Designing a minibinder against desulfoferrodoxin

A tryptophan sits among leucines and a methionine on the strands of our target, desulfoferrodoxin from Clostridium. A 78-residue minibinder is modelled against this patch. All structures and binding outcomes here are computed, not measured.

Target sequence: MNNDLSIYVSKNSGTAVLLLQGNGTDLTCGSEPMAKIVANTTDAAQEKHVPHITKNGNNIDVSVGSVEHPMTPEHFIEWIILVSGDRLEMAKLTPDMKPRAQFHNVTSGTVYAYCNLHSLWKADI

Starting binder: QNPLWYLEDDDDPLEIRFDEEDDEAYFRFGDSMVLAVPGVVEVSEPEIDENDDGNLVVTVTVRLTSGRSWTLRQEIPQ

A model of the two together, with the target as the first chain:
Amino acid sequence: MNNDLSIYVSKNSGTAVLLLQGNGTDLTCGSEPMAKIVANTTDAAQEKHVPHITKNGNNIDVSVGSVEHPMTPEHFIEWIILVSGDRLEMAKLTPDMKPRAQFHNVTSGTVYAYCNLHSLWKADI
Amino acid sequence: QNPLWYLEDDDDPLEIRFDEEDDEAYFRFGDSMVLAVPGVVEVSEPEIDENDDGNLVVTVTVRLTSGRSWTLRQEIPQ
């Protein structure tokens, strides 16, 4: 039934919550209500943030983005998530890594990437 | 009462928590990401493997009160 993932963030803590079911109107971090973030709405370089997806047989190769995003402790892609049907797959990234991931046996779905400074971005496969 | 189970890895410890009072599961990925799964009726024991790149791959299946199941998979770099 629910085809969309909902992601909420706390501006004070930087905590992000991804919700698989229900809605997040009651989500708080401490006493702070969490705010829903919407992919592809931040005013920042799209070519460095929108996931760039390349099909490779039954797999996909993802880089963030078509121009490589910085990966420093202060400014990096924290994670890349695939959502396809009932599958959710996460690639956790650290600043000493490239902003890339590969997901296997997937032909359709949505890929999300989160930048610690410029928030959420997505692309369809 | 609540079956709390944890997966810890010294390099990148996972914390998976099932809260019986709220029927919620939480998957913590470092300090900044929490995956919240409200309305959970079943959480599988984590399956941990290693792919050809030497990264750990953790897979958990959750089943929700809606009847929907999700397969949650995380690849952890080393």
């Amino acid at each position: 039934m629910n085809n969309d993932l909902s992601i909420y963030v706390s501006k004070n803590s930087g905590t992000a919550v991804l919700l698989l079911q229900g809605n997040g109107t009651d989500l708080t971090c401490g006493s702070e209500p969490m705010a829903k973030i919407v992919a592809n709405t931040t005013d920042a370089a799209q070519e460095k943030h929108v996931p760039h997806i390349t099909k490779n047989g039954n797999n996909i190769d993802v880089s963030v983005g078509s121009v490589e995003h910085p990966m420093t402790p202060e400014h990096f892609i924290e994670w890349i998530i695939l959502v396809s049907g009932d599958r959710l797959e996460m690639a956790k990234l650290t600043p000493d890594m490239k902003p890339r991931a590969q997901f296997h046996n997937v032909t359709s779905g949505t890929v999300y990437a989160y930048c610690n400074l410029h928030s959420l971005w997505k692309a369809d496969i | 009462q609540n079956p709390l189970w944890y997966l810890e890895d010294d390099d990148d410890p996972l914390e998976i928590r099932f809260d019986e009072e709220d029927d919620e599961a939480y998957f913590r990925f470092g300090d900044s990401m929490v995956l919240a799964v409200p309305g959970v009726v079943e959480v599988s024991e984590p399956e941990i493997d290693e792919n050809d790149d030497g990264n750990l791959v953790v897979t958990v299946t959750v089943r929700l009160t809606s009847g929907r199941s999700w397969t949650l998979r995380q690849e952890i770099p080393q």

The binder's fourth strand pairs, backbone to backbone, with target Ala16 and Leu18, and its eighth with target Asp86, Leu88 and Met90. Each variant is made from, and compared with, the best design so far, called the parent.

A binder with glutamate in place of Ser69 and lysine in place of Leu72 is predicted to bind far more weakly than the parent. These eighth-strand positions originally graze the target, Ser69 at Asp86 and Leu72 at Leu20 and Leu88. The variant cannot be placed reliably. Charge beside those leucines may be costly, but neither change is tested alone.

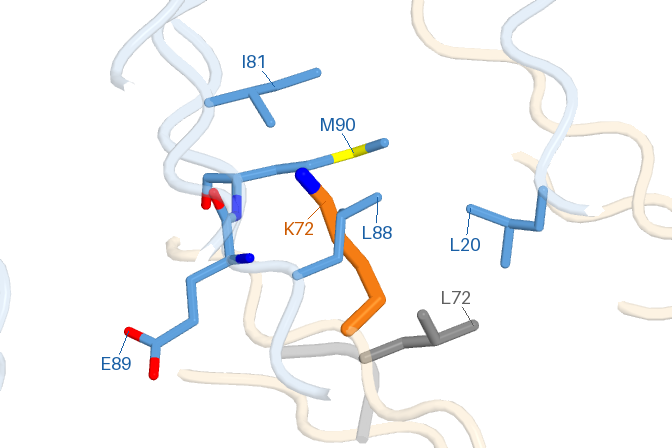
Lysine (orange) in place of Leu72 (gray), overlaid on the parent's pose near target Leu20, Leu88 and Met90 (blue). Only one of the repeated predictions is pictured each time, with dashes for its possible hydrogen bonds; the text follows the consensus of the predictions, so the two can differ.

With histidine in place of Trp70, the modelled interface is far worse. This eighth-strand tryptophan lies against target Leu20, Val83, Asp86, Arg87 and Leu88. Histidine leaves the binder's position uncertain, perhaps because its smaller, more polar ring cannot cover that surface.

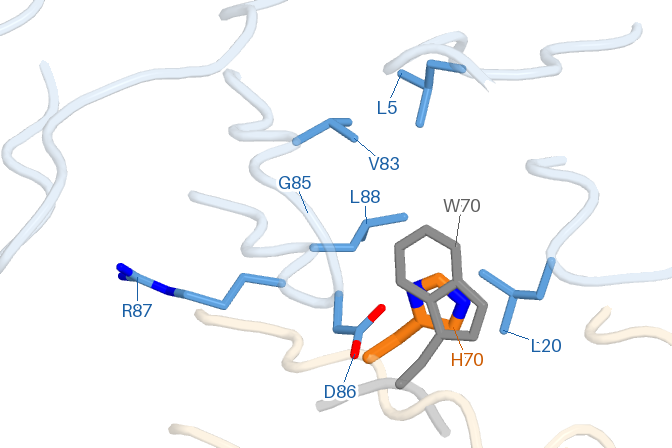
Histidine in place of Trp70, near target Leu20, Val83 and Leu88.

Leucine in place of Met33 and isoleucine in place of Val34 produce tighter predicted binding, and both carry forward. On the fourth strand, Leu33 still meets target Ala16, Leu18 and Trp79 but leaves Met90, while Ile34 preserves the backbone pairing. The branched hydrocarbons may fit this greasy patch better, though neither can be credited separately.

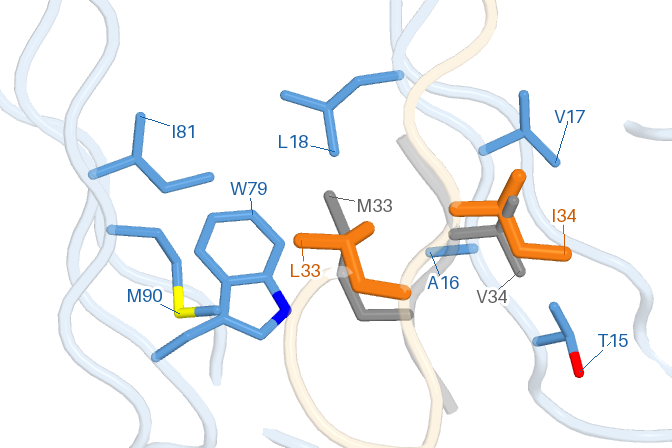
Leucine and isoleucine in place of Met33 and Val34, near target Ala16, Leu18 and Trp79.

Against the new parent, tyrosine in place of Leu14 is predicted to be far better, and it is kept. This second-strand position trades contact with target Thr15 for a hydrogen bond to target Lys92, and binder Phe29 gains contact with target Ala91. Tyrosine's reach and polar tip plausibly suit the lysine.

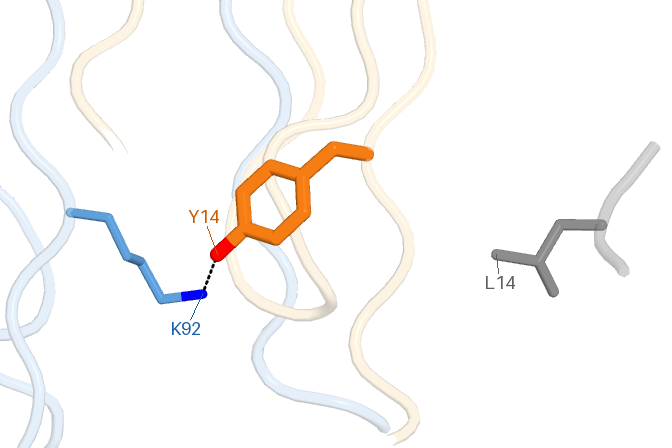
Tyrosine in place of Leu14 near target Lys92, with the earlier binder overlaid on the new pose.

A binder with glycine in place of Ser32 is expected to bind more weakly. This loop position retains its backbone bond to target Ala16. Binder Phe29 exchanges its packing against target Ala91 and Lys92 for a backbone hydrogen bond to the lysine, and binder Trp70 leaves target Leu88. Glycine's flexibility may loosen the fit.

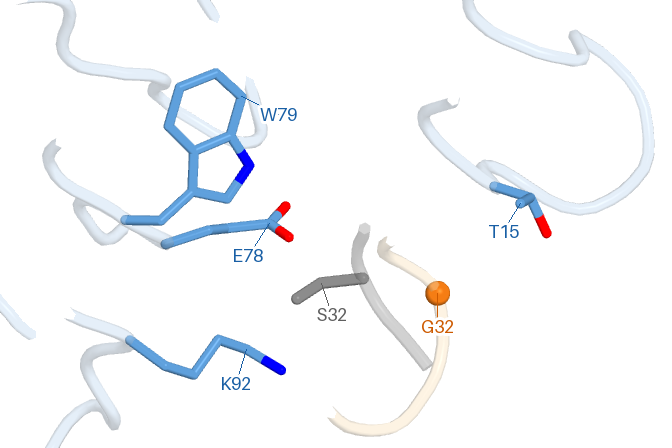
Glycine in place of Ser32, near target Thr15, Glu78 and Trp79.

For the variant with isoleucine in place of Leu33 and alanine in place of Val37, the computed interface is far worse. Ile33 swaps target Ala16 for Met90, while Ala37 still reaches target Leu20. Binder Glu75 loses its backbone bond to target Lys92, although new bonds form to target Gln21. Either altered branching or lost bulk could be responsible.

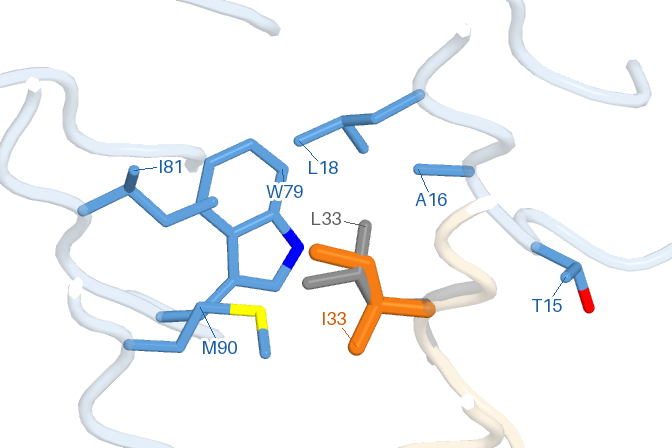
Isoleucine in place of Leu33, near target Ala16, Leu18, Trp79 and Met90.

Tryptophan in place of Tyr14 and tyrosine in place of Val37 produce much weaker predicted binding. Trp14 finds no lasting partner, and binder Asp12 loses its salt bridge to target Lys92. Tyr37 gives up target Leu20 and only brushes Leu19, Gln21 and Gly22. Either larger ring may fit poorly.

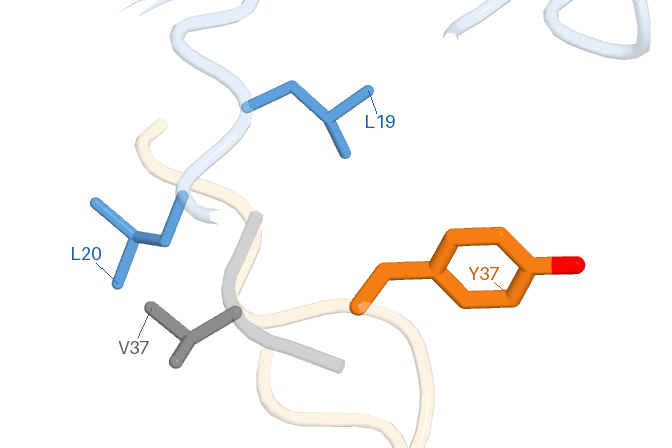
Tyrosine in place of Val37, near target Leu19 and Leu20.

Compared with the parent, alanine in place of Leu33 with isoleucine in place of Pro38 is predicted to be far worse. Ala33 only skims the patch around target Trp79, probably leaving it underfilled. Further along the strand, position 38 trades packing against target Leu19 and Gln21 for contact with Gly22 and a backbone bond to Gln21.

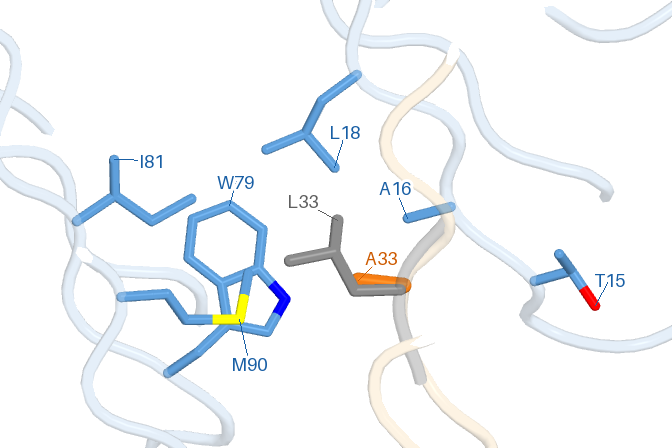
Alanine in place of Leu33, near target Ala16, Leu18 and Trp79.

A binder with phenylalanine in place of Tyr14 is predicted to bind far more weakly. Only a hydroxyl is removed, yet the hydrogen bond to target Lys92 goes, along with the Asp12 salt bridge and Phe29's contacts with target Ala91 and Lys92. This clean comparison suggests that the hydroxyl holds the lysine where other binder residues can reach it.

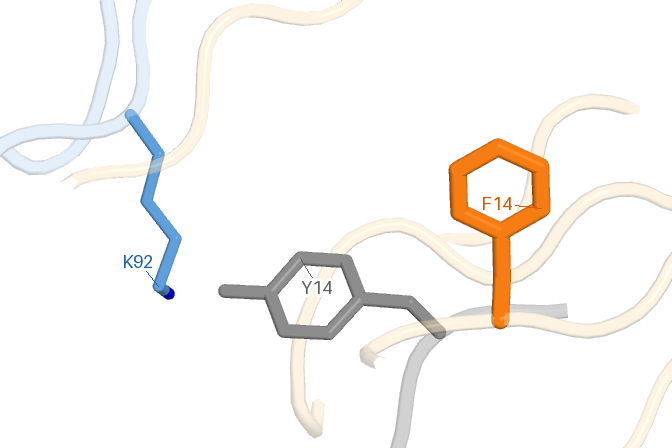
Phenylalanine in place of Tyr14, near target Lys92.

With leucine in place of Phe29 and valine in place of Ser32, the modelled interface is far worse. The third-strand phenylalanine covers target Met90, Ala91 and Lys92, whereas leucine makes no consistent contact. The binder shifts, and Val32 meets target Trp79 and Met90 instead of pairing with Ala16. Binder Leu33 takes over that pairing, suggesting that the strand has slipped.

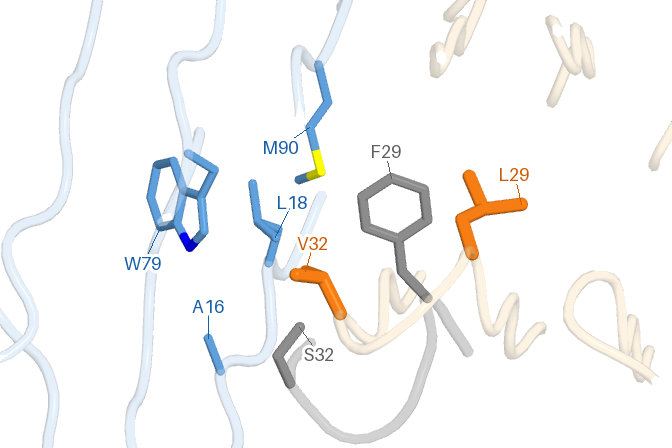
Leucine and valine in place of Phe29 and Ser32 near target Trp79 and Met90, with the parent overlaid on the new pose.

Asparagine in place of Arg73 produces much weaker predicted binding. This eighth-strand position keeps its backbone bonds to target Leu88 and Met90 but loses its salt bridge to target Glu89. Nearby, binder Glu75 unpairs from target Met90 and Lys92. Arginine's length and charge may secure this end of the strand.

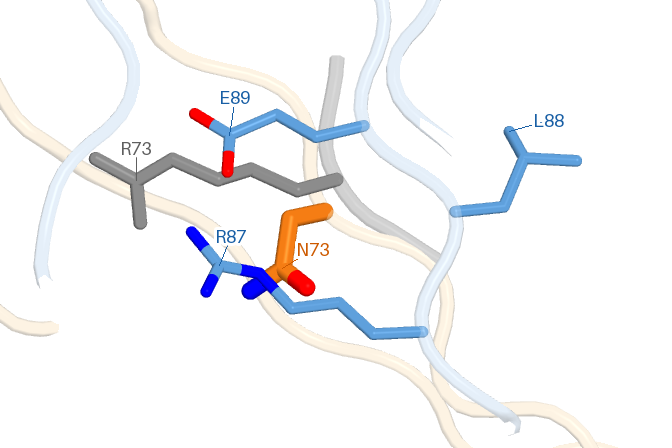
Asparagine in place of Arg73, near target Arg87, Leu88 and Glu89.

Against the parent, valine in place of Ile34 with glutamine in place of Arg73 is computed to be far worse. Both keep their backbone pairing, but Val34 loses target Thr15, and neutral Gln73 touches target Glu89 without a salt bridge. The missing charge is again a plausible cause, though valine may contribute.

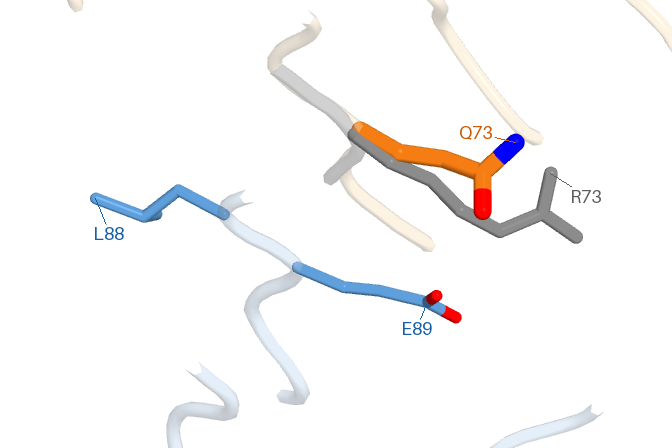
Glutamine in place of Arg73, near target Leu88 and Glu89.

A binder with leucine in place of Val37 and tyrosine in place of Arg73 is expected to bind far more weakly. The original residues engage target Leu20 and Glu89, respectively. Tyrosine cannot supply arginine's charge, but without a dependable model of this complex, there are no new contacts to interpret.

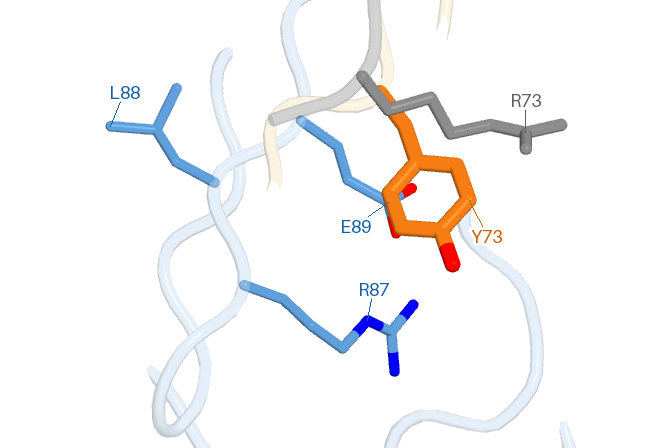
Tyrosine in place of Arg73, overlaid on the parent's pose near target Arg87, Leu88 and Glu89.

For the variant with asparagine in place of Asp12 and tyrosine in place of Leu33, the predicted interface is far worse. On the second strand, Asn12 loses the salt bridge to target Lys92. Tyr33 leaves target Trp79 for Thr15 and pairs with target Ala16 and Leu18, as Ile34 does in the parent. Lost charge and a slipped strand could both matter.

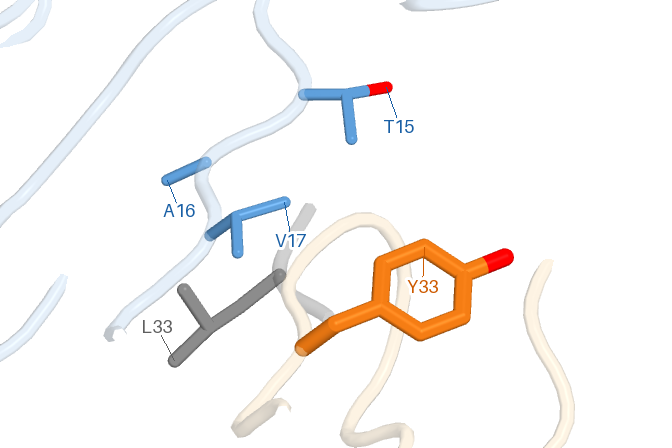
Tyrosine in place of Leu33 near target Thr15, Ala16 and Val17, with the parent overlaid on the new pose.

Tyrosine in place of Leu33 and methionine in place of Pro38 produce weaker predicted binding. Here Tyr33 rests against target Leu18, Trp79 and Met90 but misses Ala16. Met38 makes a backbone bond to target Gln21 without proline's packing, and binder Asp12 and Phe29 release target Lys92. The ring may be too bulky, but its effect is not isolated.

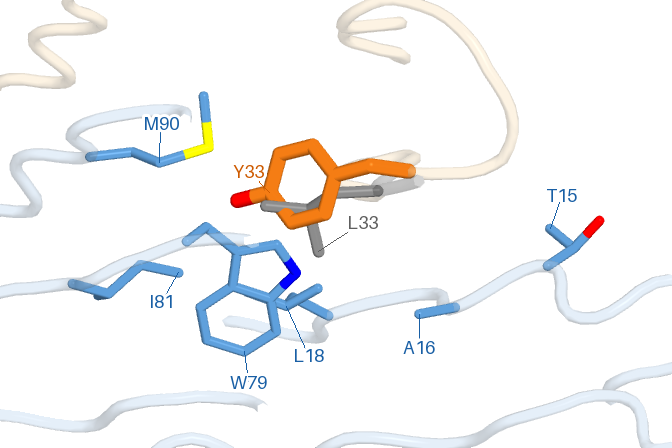
Tyrosine in place of Leu33, near target Leu18, Trp79 and Met90.

Compared with the parent, asparagine in place of Glu24 with isoleucine in place of Leu72 is predicted to be better, and both are kept. Third-strand position 24 has no persistent target contact before or after. Ile72 still grazes target Leu20 and Leu88, now adding Met90. Isoleucine's preference for strands may help, but the contacts do not explain the gain.

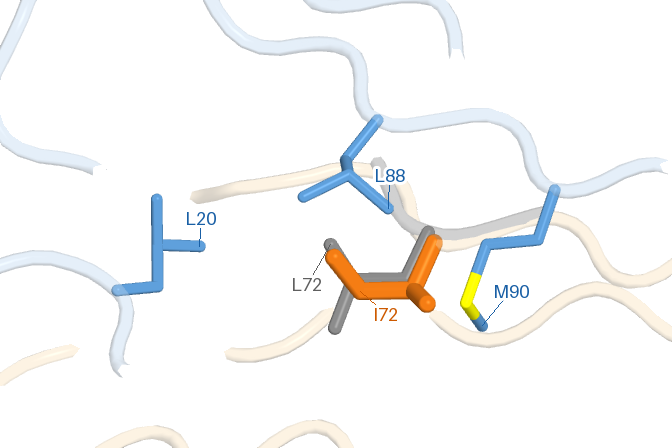
Isoleucine in place of Leu72, near target Leu20, Leu88 and Met90.

This variant is the best overall, carrying Tyr14, Asn24, Leu33, Ile34 and Ile72. Its interface is confidently modelled, and its predicted binding is far better than the starting binder's.

Final binder: QNPLWYLEDDDDPYEIRFDEEDDNAYFRFGDSLILAVPGVVEVSEPEIDENDDGNLVVTVTVRLTSGRSWTIRQEIPQ

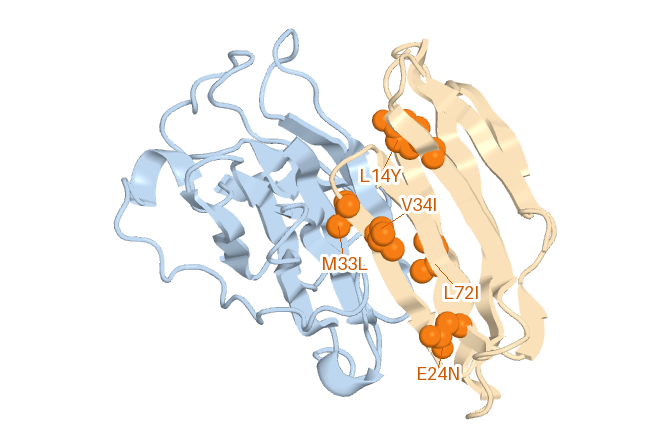
The final complex, with the target pale blue, the binder pale orange and side chains that differ from the start as orange spheres.

The predictions favor a binder whose fourth and eighth strands pair with the target while hydrophobic side chains cover the surface between. That means tryptophan at binder position 70, over target Leu20, Val83 and Leu88. On the evidence of paired changes, it also means leucine at 33 beside target Trp79, isoleucine at 34 and 72, and compact valine and proline at 37 and 38.

They also favor partners for the target's charges. Target Glu89 is best served by binder Arg73. Target Lys92 is best served by binder Asp12, Phe29 and especially Tyr14, although the final model shows that tyrosine packing against the lysine rather than hydrogen bonding. Avoid histidine at 70, neutral residues at 73, glycine at 32 and loss of the hydroxyl at 14. More tentatively, avoid charge at 72 and any reshaping of the side chains at 33 and 37.